The target is a carrier domain-containing protein, and the starting design is a 93-residue minibinder.

Target sequence: MSTSWGPDFEEVVRGFLPFLDEGEPLTAETDLRDAGLDSLGTVELLGKLEAQYDVRFADEALSPETFTTPGTLWAAVARLSETQAH

Starting design: SLFMVNYLKKLLKRMIELIPSKKGDPRRVKFILILLLQEVKSVLEKAKKEGDKEELKEVKEIIKEFMKEMKDVLPDVNPEIVDSFIKKVKKLL

All structures and effects on binding described here come from computational prediction rather than laboratory measurement.

The binder starts with two helices against the target. From helix 1, L11, R14 and M15 gather around target L40, while L18 meets target V43. From helix 2, F31 sits among target L46, L62, S63, P64 and F67, with I32, I34 and L35 making further contacts nearby. Salt bridges link binder D25, R27, R28 and E39 to target R56, D59, E50 and R33, respectively. Each round is compared with the reference, the best design up to that point, and swaps always name binder residues.

## Round 1: R27S

In the prediction, R27S appears to be neutral. Serine gives up the salt bridge from helix 2 to target D59 and only grazes D59 and L62, while binder L35 loses contact with target P64. The bridge seems dispensable, perhaps because water competes for both charges. The reference stays.

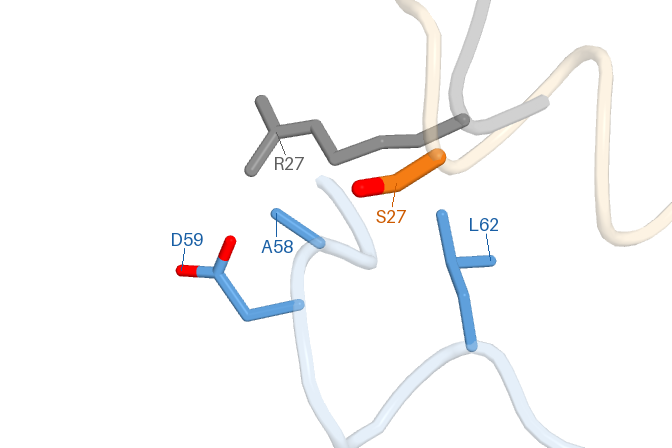
R27S near target A58, D59 and L62, with the old side chain in gray, the new one in orange and target residues in blue. Each close-up shows one of several predicted models, with close polar atoms joined by dashes; the text counts only contacts that most of the models share.

## Round 2: F31W

With F31W in place, the binder is predicted to underperform the reference. Phenylalanine fits a largely hydrophobic pocket, whereas the tryptophan variant cannot be placed reliably on the target. The larger ring may be too bulky, though there are no dependable contacts to confirm this. F31 stays.

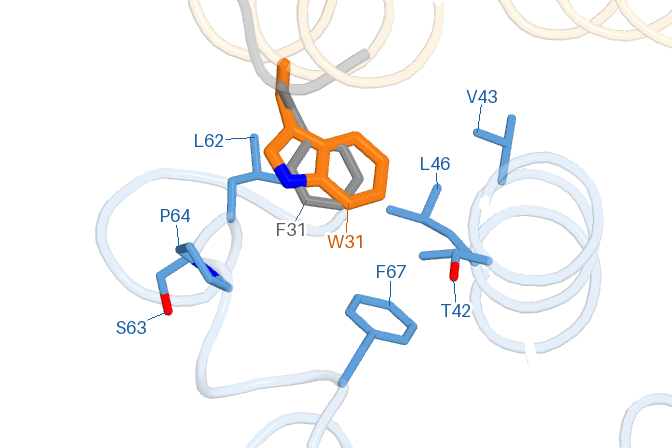
F31W with target T42, V43, L46, L62, S63, P64 and F67.

## Round 3: R27D, F31W and E39S

Together, R27D, F31W and E39S disfavor binding in the model. D27 faces target D59 with a like charge. W31 reaches target T42 and V43 but loses S63 and P64. The new serine keeps a hydrogen bond to target S39 without the bridge to R33, and binder M15 leaves target L40. Tryptophan already fares poorly alone, but the other swaps may share the cost. None is kept.

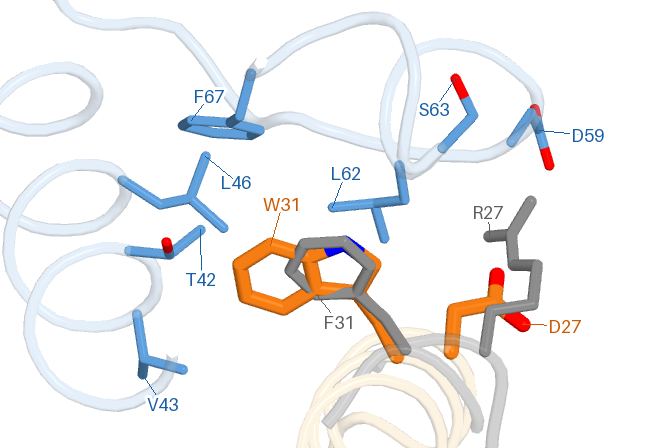
F31W and R27D with target T42, V43, L46, D59, L62, S63 and F67.

## Round 4: E39G

The E39G variant is expected to bind more tightly than the reference. The glutamate in helix 2 bridges to target R33 and hydrogen-bonds to target S39, but also lies near the negative target D38. Glycine hardly touches S39, and the binder shifts. Binder Y7 and K10 now rest against target L40, and Y7 hydrogen-bonds to its backbone. The M15–L40, R27–D59 and L35–P64 contacts (binder first) disappear.

Removing a bulky, charged side chain plausibly lets the binder settle into a better position. This design becomes the reference.

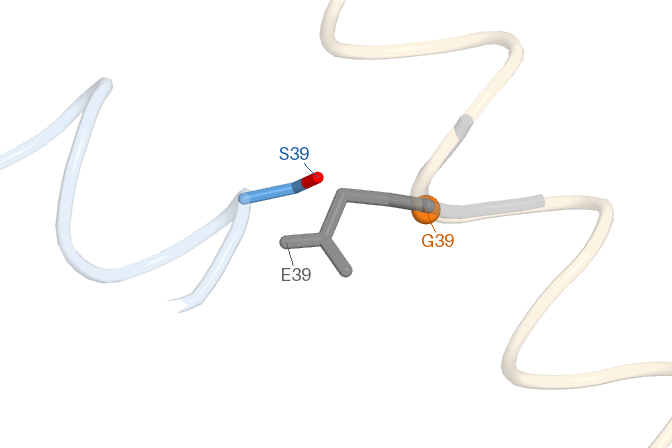
E39G beside target S39, with the old binder laid onto the new pose.

## Round 5: Q38R

Q38R appears to compromise predicted binding. The helix 2 glutamine only brushes target R33 and S39. Arginine brings a positive charge close to R33, so repulsion is the likely cause. Q38 stays.

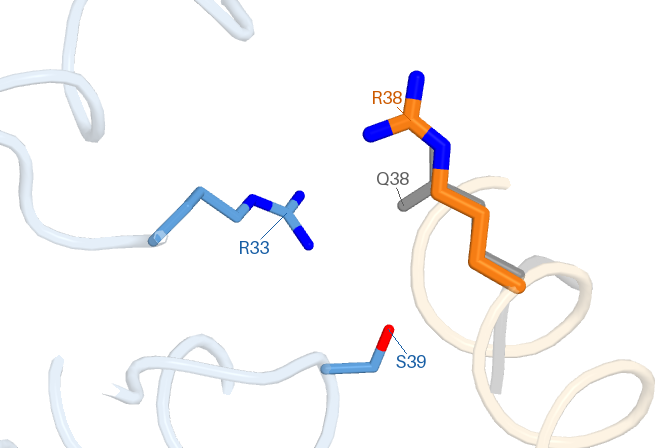
Q38R near target R33 and S39.

## Round 6: R27E, L35Q and L36T

With R27E, L35Q and L36T in place, the binder is predicted to outbind the reference. Q35 keeps the leucine's packing against target T42 and V43 and adds a backbone hydrogen bond with target S39. E27 gives up contact with target D59 and just grazes L62, while position 36 has no lasting target contact either way.

Binder F31 gains packing against target T42 and L46. Binder R14 leaves target V43, and binder R28 loses its packing on target R56 and its hydrogen bond to the F57 backbone. Better seating of F31 and the added hydrogen bond may explain the gain, but no single swap can be credited. All three enter the reference.

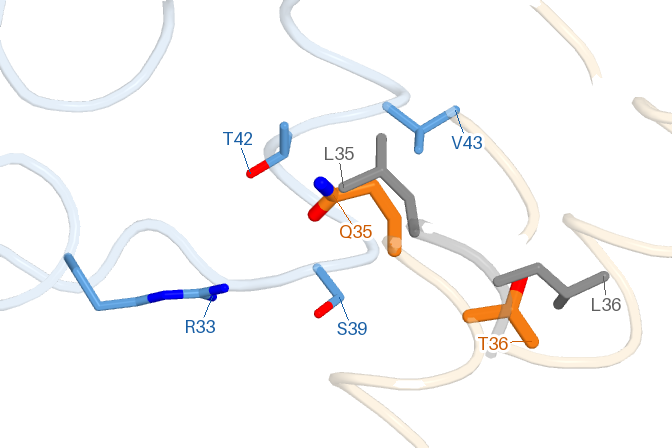
L35Q and L36T with target R33, S39, T42 and V43.

## Round 7: R28P

R28P, in helix 2, strongly disfavors modelled binding. Arginine lies along target L46 and L62 and bridges to E50, although it is also near the positive R56. Proline retains only L62. Binder F31 loses target S63, and a new bridge from binder K22 to target E50 does not compensate. Proline probably covers too little surface and may distort the helix. The swap is dropped.

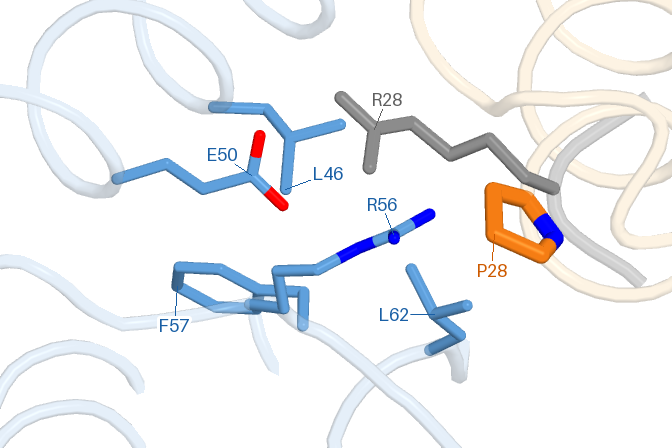
R28P with target L46, E50, R56, F57 and L62.

## Round 8: R14K

By the prediction, the R14K variant should bind about as well as the reference. Lysine keeps the contact from helix 1 to target L40 but loses both the packing and the salt bridge with target E44. Those contacts evidently add little. The reference keeps R14.

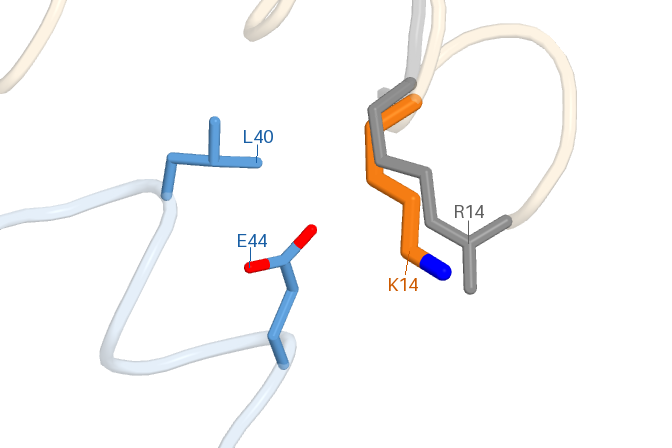
R14K beside target L40 and E44.

## Round 9: F31V

F31V appears to compromise predicted binding severely. The phenylalanine now touches target T42, L46, L62, S63, P64 and F67, and with valine the model finds no trustworthy placement for the binder. A short, branched side chain probably cannot fill this pocket. F31 stays.

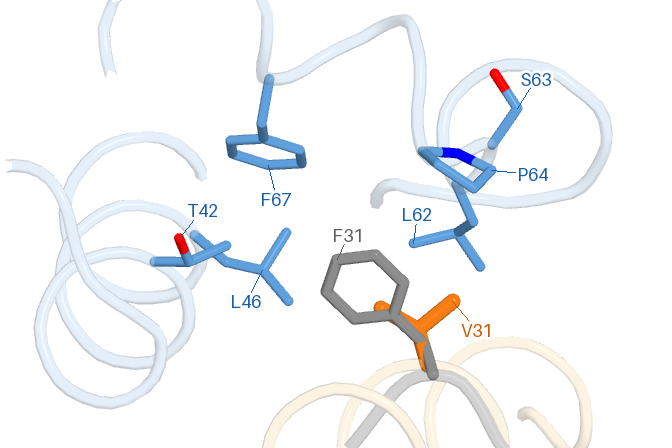
F31V with target T42, L46, L62, S63, P64 and F67.

## Round 10: F31M

With F31M in place, the binder falls far below the reference in predicted binding. Of the phenylalanine's partners, methionine keeps only target F67, and binder M15 also loses target V43. Alongside valine and tryptophan, this suggests that hydrophobicity is not enough and that the pocket suits the size and flat shape of a phenyl ring. The reference is unchanged.

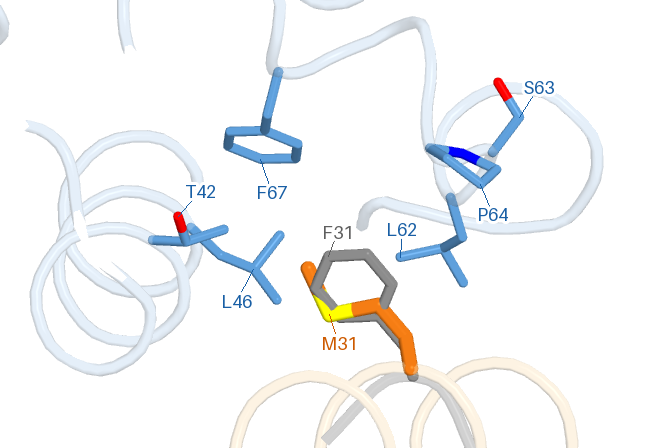
F31M with target T42, L46, L62, S63, P64 and F67.

## Round 11: Y7E, Q35F and Q38N

The combination of Y7E, Q35F and Q38N strongly disfavors computed binding. In the reference, binder Y7 lies against target D38 and L40 and hydrogen-bonds to D38. Binder Q35 contacts target S39, T42 and V43, and binder Q38 hydrogen-bonds to target R33.

The variant has no reliable pose. Glutamate might repel target D38, phenylalanine might crowd the interface and asparagine might fall short of R33, but these possibilities cannot be separated. None of the swaps is kept.

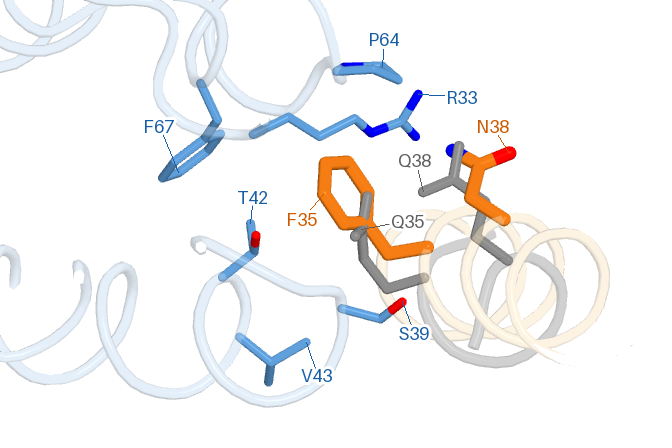
Q35F and Q38N with target R33, S39, T42, V43, P64 and F67.

## Round 12: Y7S, L11A and R28Y

The variant with Y7S, L11A and R28Y is expected to bind far less tightly than the reference. S7 makes no lasting contact, although A11 still touches target L40. Binder K10 and R14 both leave L40, and R14 loses its bridge to target E44.

Y28 lies against target L46, E50, F57 and L62 and hydrogen-bonds to E50. New contacts also form from binder K22, I32 and Q35 to target E50, V43 and S39, respectively. A loosened grip by helix 1 plausibly outweighs these additions, so tyrosine at 28 cannot be judged alone. The reference stays.

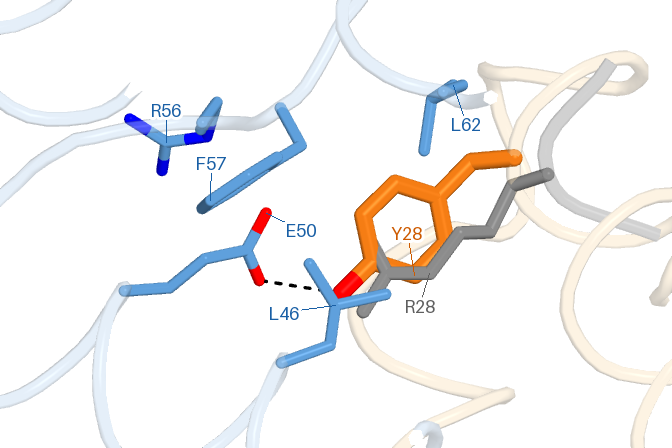
R28Y with target L46, E50, R56, F57 and L62.

## Round 13: R28M

In the prediction, R28M appears to boost binding. Methionine preserves the packing against target L46 and L62, while shedding both the bridge to E50 and the like charge near R56. Since proline also removes the charge but loses L46, the likely advantage is a neutral side chain long enough to cover both leucines. M28 enters the reference.

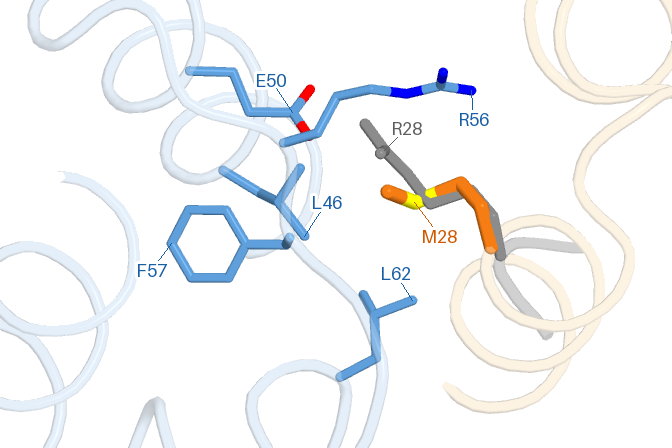
R28M with target L46, E50, R56, F57 and L62.

## Round 14: N78A

With N78A in place, the binder is predicted to match the reference. This loop position makes no lasting target contact as either residue, which fits the unchanged outcome. N78 stays.

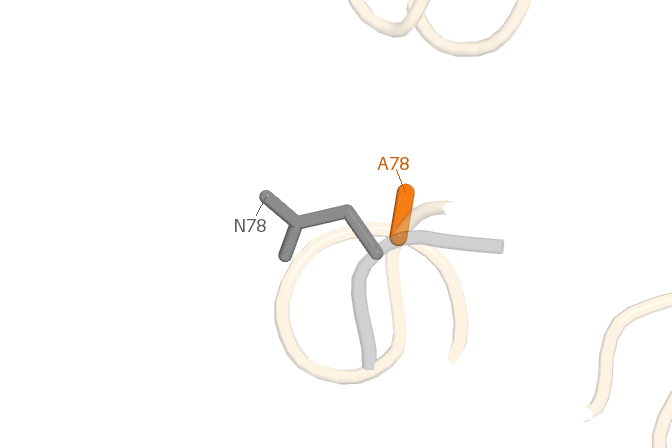
N78A, with no target residue close enough to be drawn.

## Round 15: L18M

L18M, in helix 1, disfavors modelled binding. Leucine only skims target V43, whereas methionine packs against it. The contacts do not explain the loss, and a closer touch is no guarantee of improvement. L18 stays.

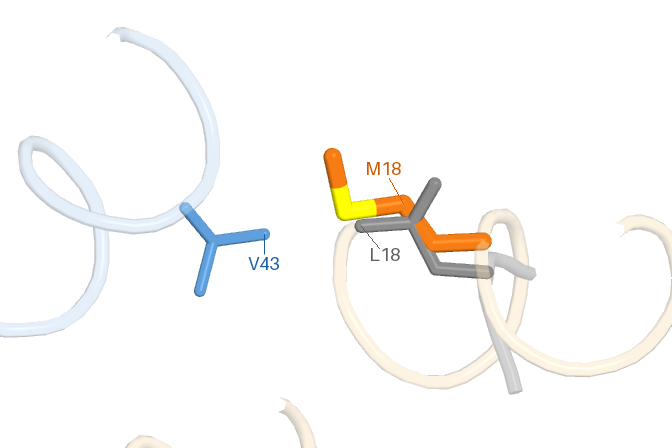
L18M beside target V43.

## Round 16: L11F, I32L and Q35R

The variant with L11F, I32L and Q35R is predicted to bind far less tightly than the reference. F11 adds target S39 to its L40 contact, L32 sits more firmly on target V43, and R35 keeps the glutamine's contacts. However, binder Y7 loses its packing on target D38, K10 leaves target L40 and F31 leaves target T42. The larger side chains may push their neighbors out of place, though no swap is isolated. None is kept.

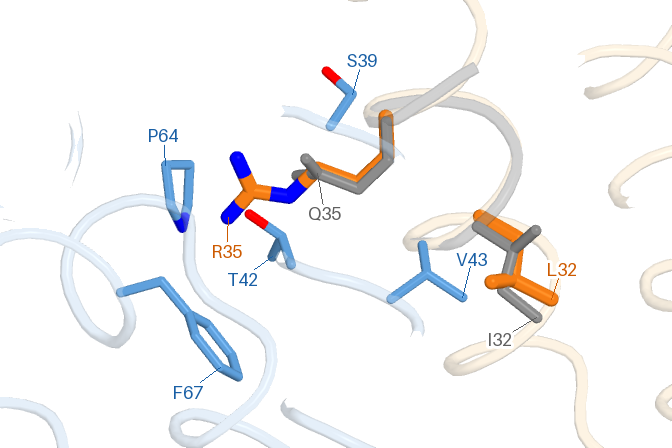
Q35R and I32L with target S39, T42, V43, P64 and F67.

## What the target wants

The best design is the one from round 13, carrying R27E, R28M, L35Q, L36T and E39G. Its interface is modelled with confidence, and its predicted binding is far better than the starting design's.

Final design: SLFMVNYLKKLLKRMIELIPSKKGDPEMVKFILIQTLQGVKSVLEKAKKEGDKEELKEVKEIIKEFMKEMKDVLPDVNPEIVDSFIKKVKKLL

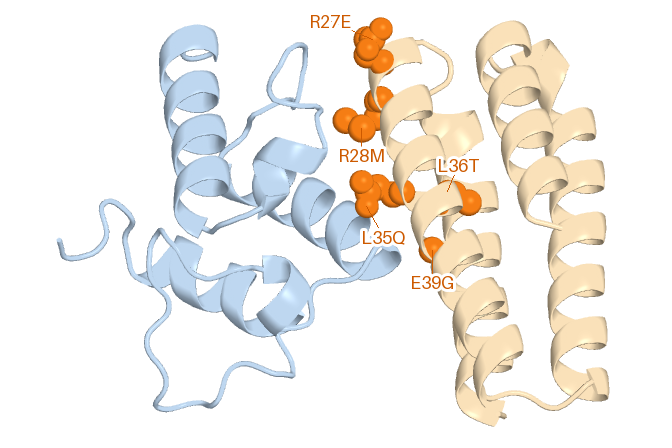
The final complex, with the target in pale blue, the binder in pale orange and side chains that differ from the start as orange spheres.

The predictions favor phenylalanine at binder position 31, in the pocket formed by target T42, L46, L62, S63 and F67. Beside it, they favor a long, neutral side chain at 28 to cover target L46 and L62. Glycine at 39 allows a close approach and a backbone hydrogen bond with target S39. Q35 contacts target S39, T42 and V43, although its benefit is seen only together with other swaps.

On helix 1, the favored designs surround target L40 with Y7, K10, L11 and R14, and place M15 against target V43. Salt bridges seem secondary: binder D25 keeps its untested bridge to target R56, but those from positions 14, 27, 28 and 39 can each be lost without a predicted cost.

The predictions argue against tryptophan, valine or methionine at 31, proline at 28, methionine at 18 and a positive charge at 38 facing target R33. They also disfavor combinations that loosen the cluster around target L40, even when these add contacts elsewhere.